# Side-chain replacements in a minibinder against a Bacillales adhesin

The starting design is a 65-residue minibinder that lays its third strand along a strand of its target, an adhesin from Bacillales.

Target sequence: MIITDEAKEAFKTLFHQYESENIRVYFAGQGEGSPEIGLSFDVPEENDVIQTINGIKVAIDPQILFVAEELTLDVQDTPEGRGIVMTGGPEQIM

Starting binder: MPIVVTRKEVKEVVRRKEKEGYTNLSVRLRKNKRGREYYMLAFRKKVNGENNFLFMMIQKKKGDQ

Computed backbone of the complex, before any changes:
Amino acid sequence: MIITDEAKEAFKTLFHQYESENIRVYFAGQGEGSPEIGLSFDVPEENDVIQTINGIKVAIDPQILFVAEELTLDVQDTPEGRGIVMTGGPEQIM
Amino acid sequence: MPIVVTRKEVKEVVRRKEKEGYTNLSVRLRKNKRGREYYMLAFRKKVNGENNFLFMMIQKKKGDQ
């Protein structure tokens, strides 16, 4: 998993705003043709794999561990504020 | 300054993102450890055959129903 410097700074702001210490990346269901990946600020679940990536604590749902290793987390500015963009996975080469 | 939203305003955000070509995957109301509520919006957009997932965390306006 790659977390850009921009995403790191965004997460630090979000951690303060939502009083969280980690992100959680999880299997949110099977989408049409590809898995749905979720993002939350919930505390880690018992079986989550804990990693620190670019100084950010990440709890990874073991169901998607190998998919998560290929993901890049970045920032996208929107009119409603900053969003987190998650790219990569089974259909991308990096 | 965090942007805060009502449930009605969240629906407008979703509608706007759908016009940009995103598929809305979920809108979930979440709480942090201190009970502060926020909406987690998840979207998917195919760009050149690849999935881009977008997550927006928007604080819920207190007292909104």

Binder F53 and F55 form backbone hydrogen bonds with target M86 and I84, while binder M57 rests against target L14, Y18 and F41. The binder's helix meets target loop residue E80, and the region around the end of its first strand faces target Y18 and E19.

All structures here are computed, and each change in binding reflects how a prediction model rates the variant's interface, not a measurement. Each variant is compared with the parent sequence, meaning the best design so far.

## 1. R28→V

R28→V leaves predicted binding about the same. The first-strand arginine only grazes target Y26, and valine makes no lasting contact, so there seems little to lose. The parent sequence stays.

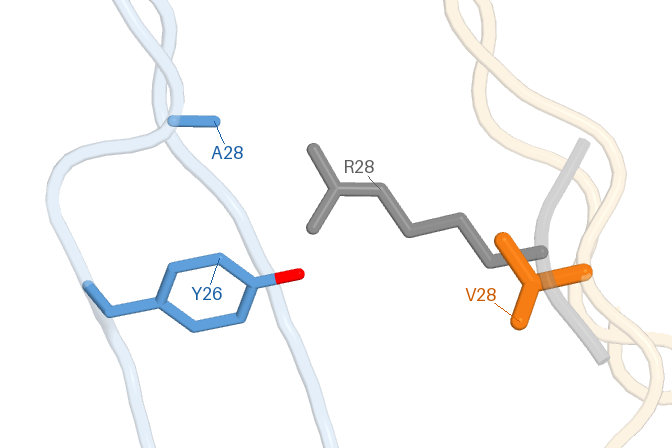
R28→V near target Y26 and A28, with the old side chain gray, the new one orange and target residues blue. Only one of the repeated predictions is pictured each time, with dashes for its possible hydrogen bonds; only those that persist from model to model count as bonds in the text.

## 2. P2→L + R28→K + K33→I + Q59→T

This variant comes out behind in the prediction and is dropped. Binder L2 gains packing against target Q17, and T59 hydrogen-bonds to target Y18, while K28 and I33 hardly engage. In the binder's helix, K17 forms a salt bridge with target E80, but E20 also comes near that carboxylate. Repulsion may offset the gains, though no single replacement can be blamed.

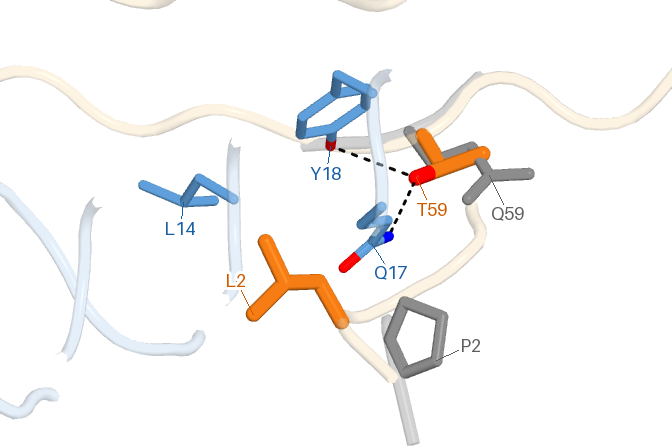
Q59→T and P2→L with target L14, Q17 and Y18.

## 3. R36→Y

With R36→Y, the modelled interaction is essentially unchanged. The second-strand arginine merely brushes target Q17, and the tyrosine ring finds no steady partner. Arginine stays.

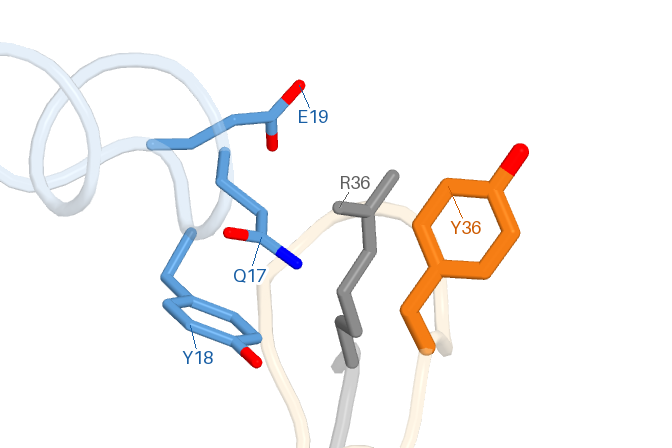
R36→Y with target Q17, Y18 and E19.

## 4. R34→H

R34→H comes out level in the prediction and is not kept. Histidine in this binder loop still lies against target E19 but loses arginine's salt bridge, suggesting that the charge pair adds little here.

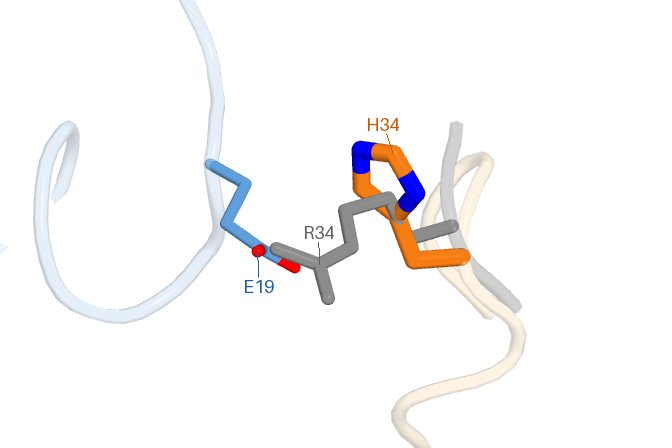
R34→H beside target E19.

## 5. R16→W

The R16→W variant is expected to bind about as well as the parent sequence, which stays. Tryptophan on the helix packs against target E80 without arginine's salt bridge, and binder I3 loses its contact there. Binder K17 picks up a bridge to target E80 and a hydrogen bond to target T78, possibly compensating.

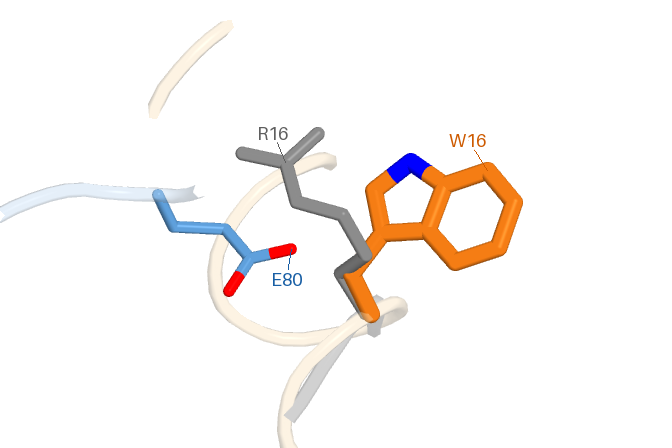
R16→W beside target E80.

## 6. P2→I + Y22→A + R30→S + L54→E

The modelled interaction gets far weaker, and the set is discarded. The binder cannot be placed reliably, so only the old contacts offer clues. Binder R30 pairs with target D42, and L54 on the third strand lies against target Q76 and G83, while binder P2 and Y22 make little or no contact. Putting a carboxylate in leucine's place could be costly, but that replacement is not tested alone.

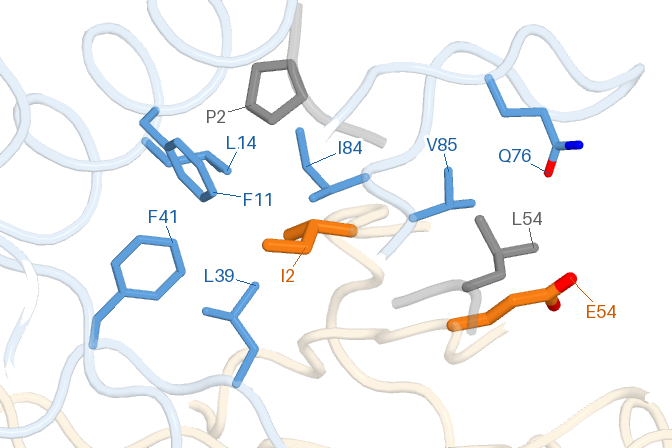
L54→E and P2→I with target residues including L14, F41, Q76 and I84.

## 7. R34→K

Predicted binding holds steady with R34→K. Lysine keeps the positive charge and reproduces both the packing and the salt bridge with target E19. The parent sequence retains arginine.

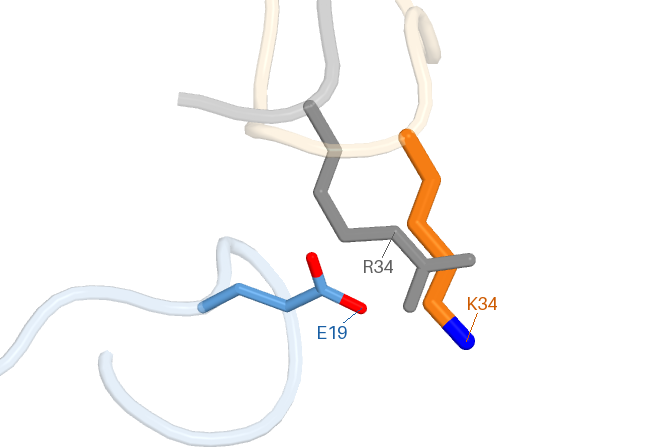
R34→K beside target E19.

## 8. R30→F

R30→F makes no real difference to the prediction and is set aside. This first-strand position trades a salt bridge with target D42 for packing against target Y18, and binder I3 slips off target E80. The gains and losses may roughly cancel.

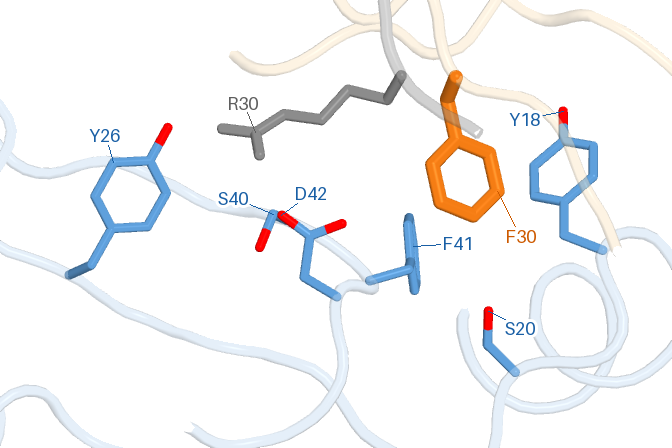
R30→F with target residues including Y18, F41 and D42.

## 9. N32→T

The N32→T variant is expected to be a far stronger binder and becomes the parent sequence. At the end of the first strand, asparagine rests against target Y18 alone. Threonine keeps that contact and adds packing and a hydrogen bond with target E19. The backbone of binder K33 also bonds to target E19, and binder R28 to target Y26. Threonine's branched side chain favors strands, so it may steady the adjoining loop while supplying a hydroxyl.

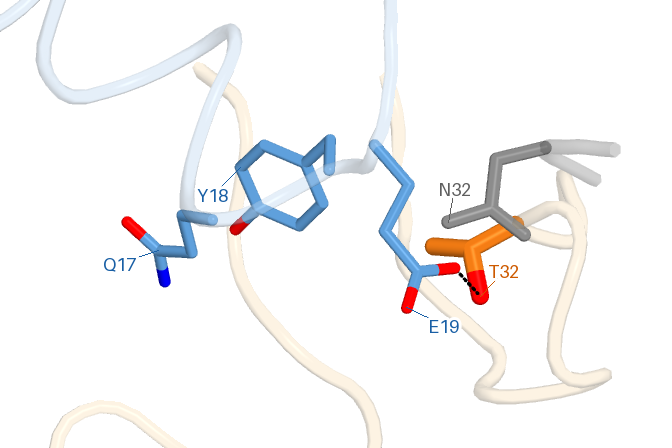
N32→T with target Q17, Y18 and E19.

## 10. I58→Y

I58→Y comes out ahead in the prediction and is carried forward. Isoleucine on the third strand only skims target Y18, whereas tyrosine hydrogen-bonds to the backbone of target E80, plausibly thanks to its longer reach and polar tip. Binder K17 gains contacts with target T78 and E80, and binder P2 with target Q17. Meanwhile, binder R16 loses its salt bridge and L54 its contact with target Q76.

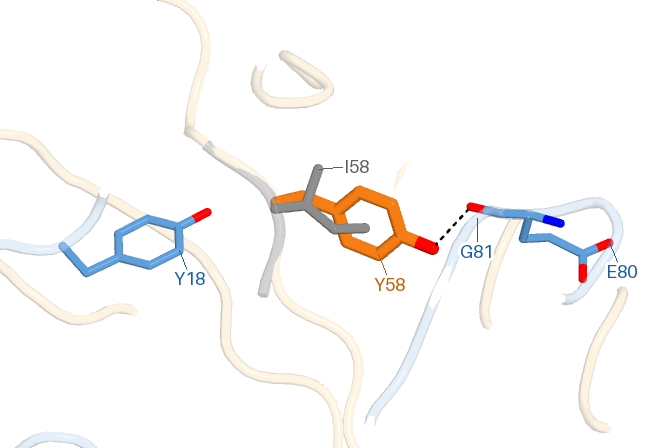
I58→Y with target Y18, E80 and G81.

## 11. R16→F + R36→H + F53→A + F55→I

This combination falls far behind in the prediction and is dropped. The backbone pairing survives, but binder A53 touches target M86 instead of E36 and I37, and binder I55 keeps target L39 while losing G38 and M86. Binder R36, which in this parent sequence bonds to target Q17 and E19, gives way to a disengaged histidine. Binder F16 still meets target E80. Losing both strand rings is a plausible cause, though not an isolated one.

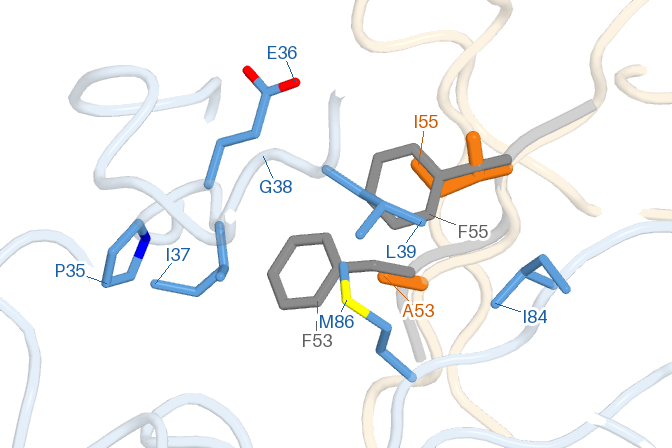
F55→I and F53→A with target residues including E36, I37, G38, L39 and M86.

## 12. M1→S

M1→S leaves the modelled interaction about where it is, so methionine stays. The terminal methionine has no steady contact, and serine only grazes target Q17. Binder R36 and R44 lose salt bridges to target E19 and E36, and binder F53 moves off target E36, all without evident cost.

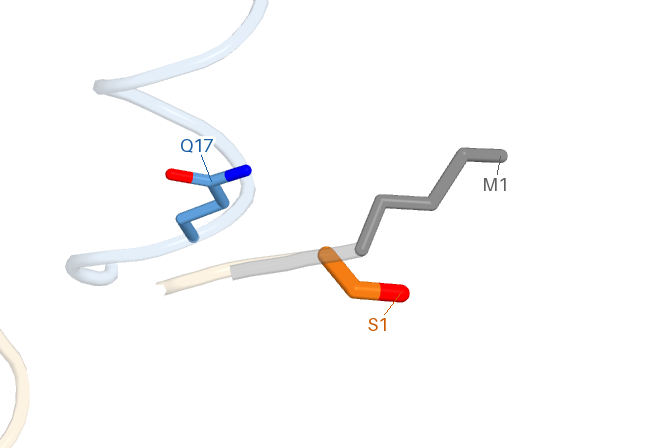
M1→S near target Q17.

## 13. N52→V

The prediction for N52→V matches that for the parent sequence, which stays. Either third-strand side chain lies against target T87, so the amide appears dispensable. Binder F55 gains packing with target I84, while K17 loses its packing with target E80.

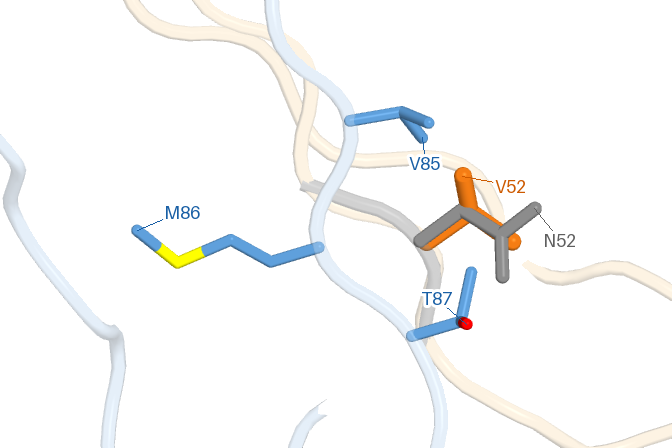
N52→V with target V85, M86 and T87.

## 14. E20→R + R28→E + T32→N + V47→S

This variant is expected to be a weaker binder and is not kept. Binder R20 turns a like-charge encounter with target E80 into a salt bridge, E28 hydrogen-bonds to target Y26, and S47 stays off the interface. Binder N32, however, engages only target Y18, and binder R34 and R36 each lose a bond to target E19. Given variant 9, removing threonine is the likeliest cause.

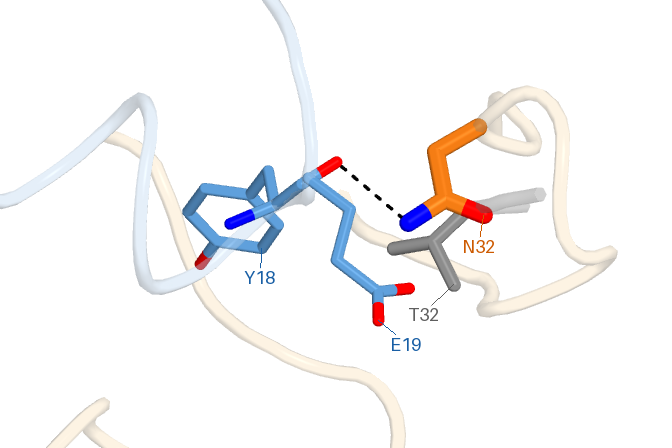
T32→N with target Y18 and E19.

## 15. M1→S + R30→K + N52→V + M56→L

The modelled interaction gets stronger, and all four replacements enter the parent sequence. Binder K30 preserves the bridge to target D42, V52 stays against target T87, and S1 brushes target Q17. Binder L56 touches the region around target G81 and R82 more lightly than methionine does, while Y58 gains packing with target E80 and F55 with target I84. M1→S and N52→V are each neutral alone, pointing to the other replacements or a combined effect.

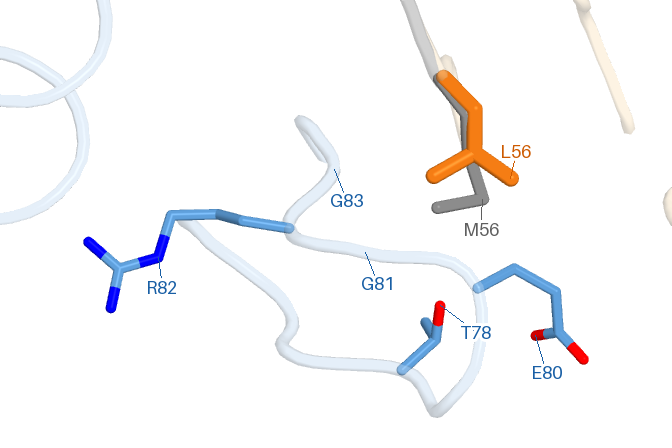
M56→L with target T78, E80, G81, R82 and G83.

## 16. S1→T + R36→L + F53→N + F55→L

Together these come out behind in the prediction, so the parent sequence stands. Backbone pairing again persists, but binder L55 loses packing with target G38, I84 and M86. Binder N53 exchanges packing against target E36 and I37 for a hydrogen bond to the latter's backbone. Binder L36 meets target Y18 instead of bonding to Q17 and E19, and binder T1 has no lasting contact. As in variant 11, smaller side chains may cover the target's sheet less well.

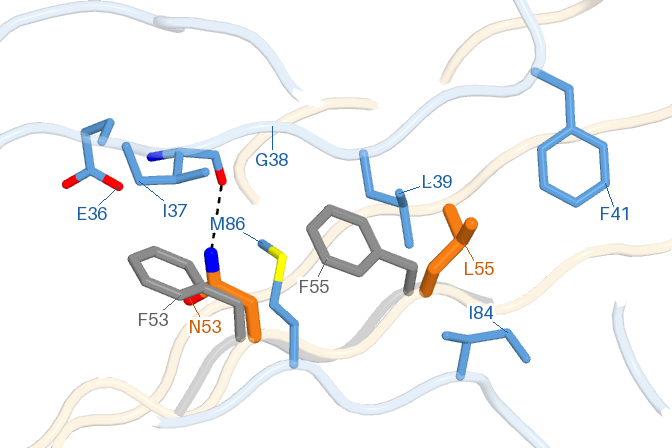
F55→L and F53→N with target residues including I37, G38, L39, I84 and M86.

## 17. V13→I

Expected binding barely moves with V13→I. Both side chains reach from the helix to target E80, and the extra carbon adds no new contact. Valine stays.

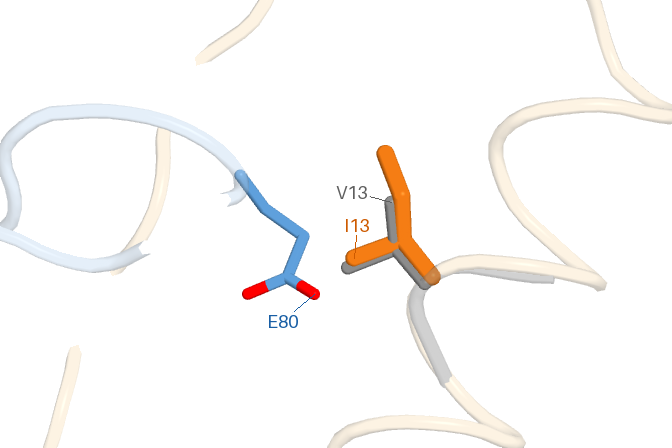
V13→I beside target E80.

## 18. F53→Y

F53→Y ties with the parent sequence in the prediction and is not adopted. Tyrosine retains the ring's contacts and adds hydrogen bonds to target E36 and the backbone of target P35. These may only repay the cost of displacing water.

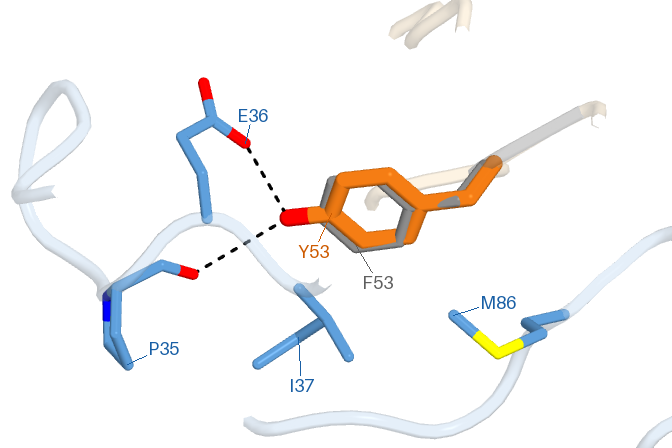
F53→Y with target P35, E36, I37 and M86.

## The final design and what the predictions favor

The best design is variant 15, predicted to bind far more strongly than the start. It carries M1→S + R30→K + N32→T + N52→V + M56→L + I58→Y.

Final binder: SPIVVTRKEVKEVVRRKEKEGYTNLSVRLKKTKRGREYYMLAFRKKVNGENVFLFLMYQKKKGDQ

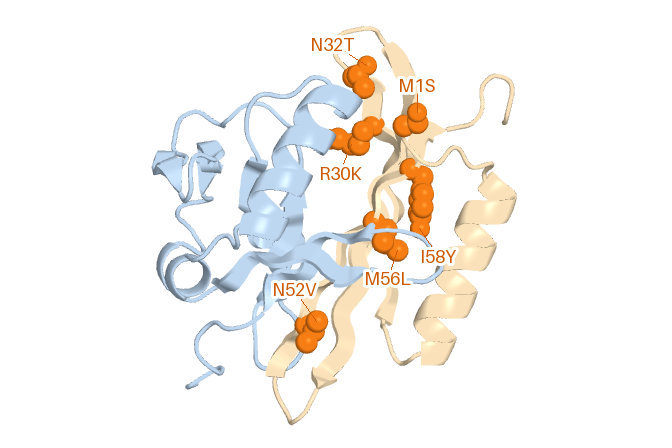
The final complex, with the target pale blue, the binder pale orange and side chains that differ from the start as orange spheres.

The predictions favor a largely hydrophobic third strand paired with target I84 and M86, with aromatic rings at binder positions 53 and 55, and binder L54 and M57 packed alongside. The clearest individual preferences are threonine at binder position 32, engaging target Y18 and E19, and tyrosine at 58, reaching the backbone of target E80.

Binder positions 13, 16, 28, 30, 34 and 52 tolerate the single replacements tried, and an extra salt bridge or hydrogen bond does not reliably help. The changes to avoid are asparagine at 32 and, on the less certain evidence of combined replacements, smaller nonaromatic side chains at 53 and 55 or a negative charge at 54.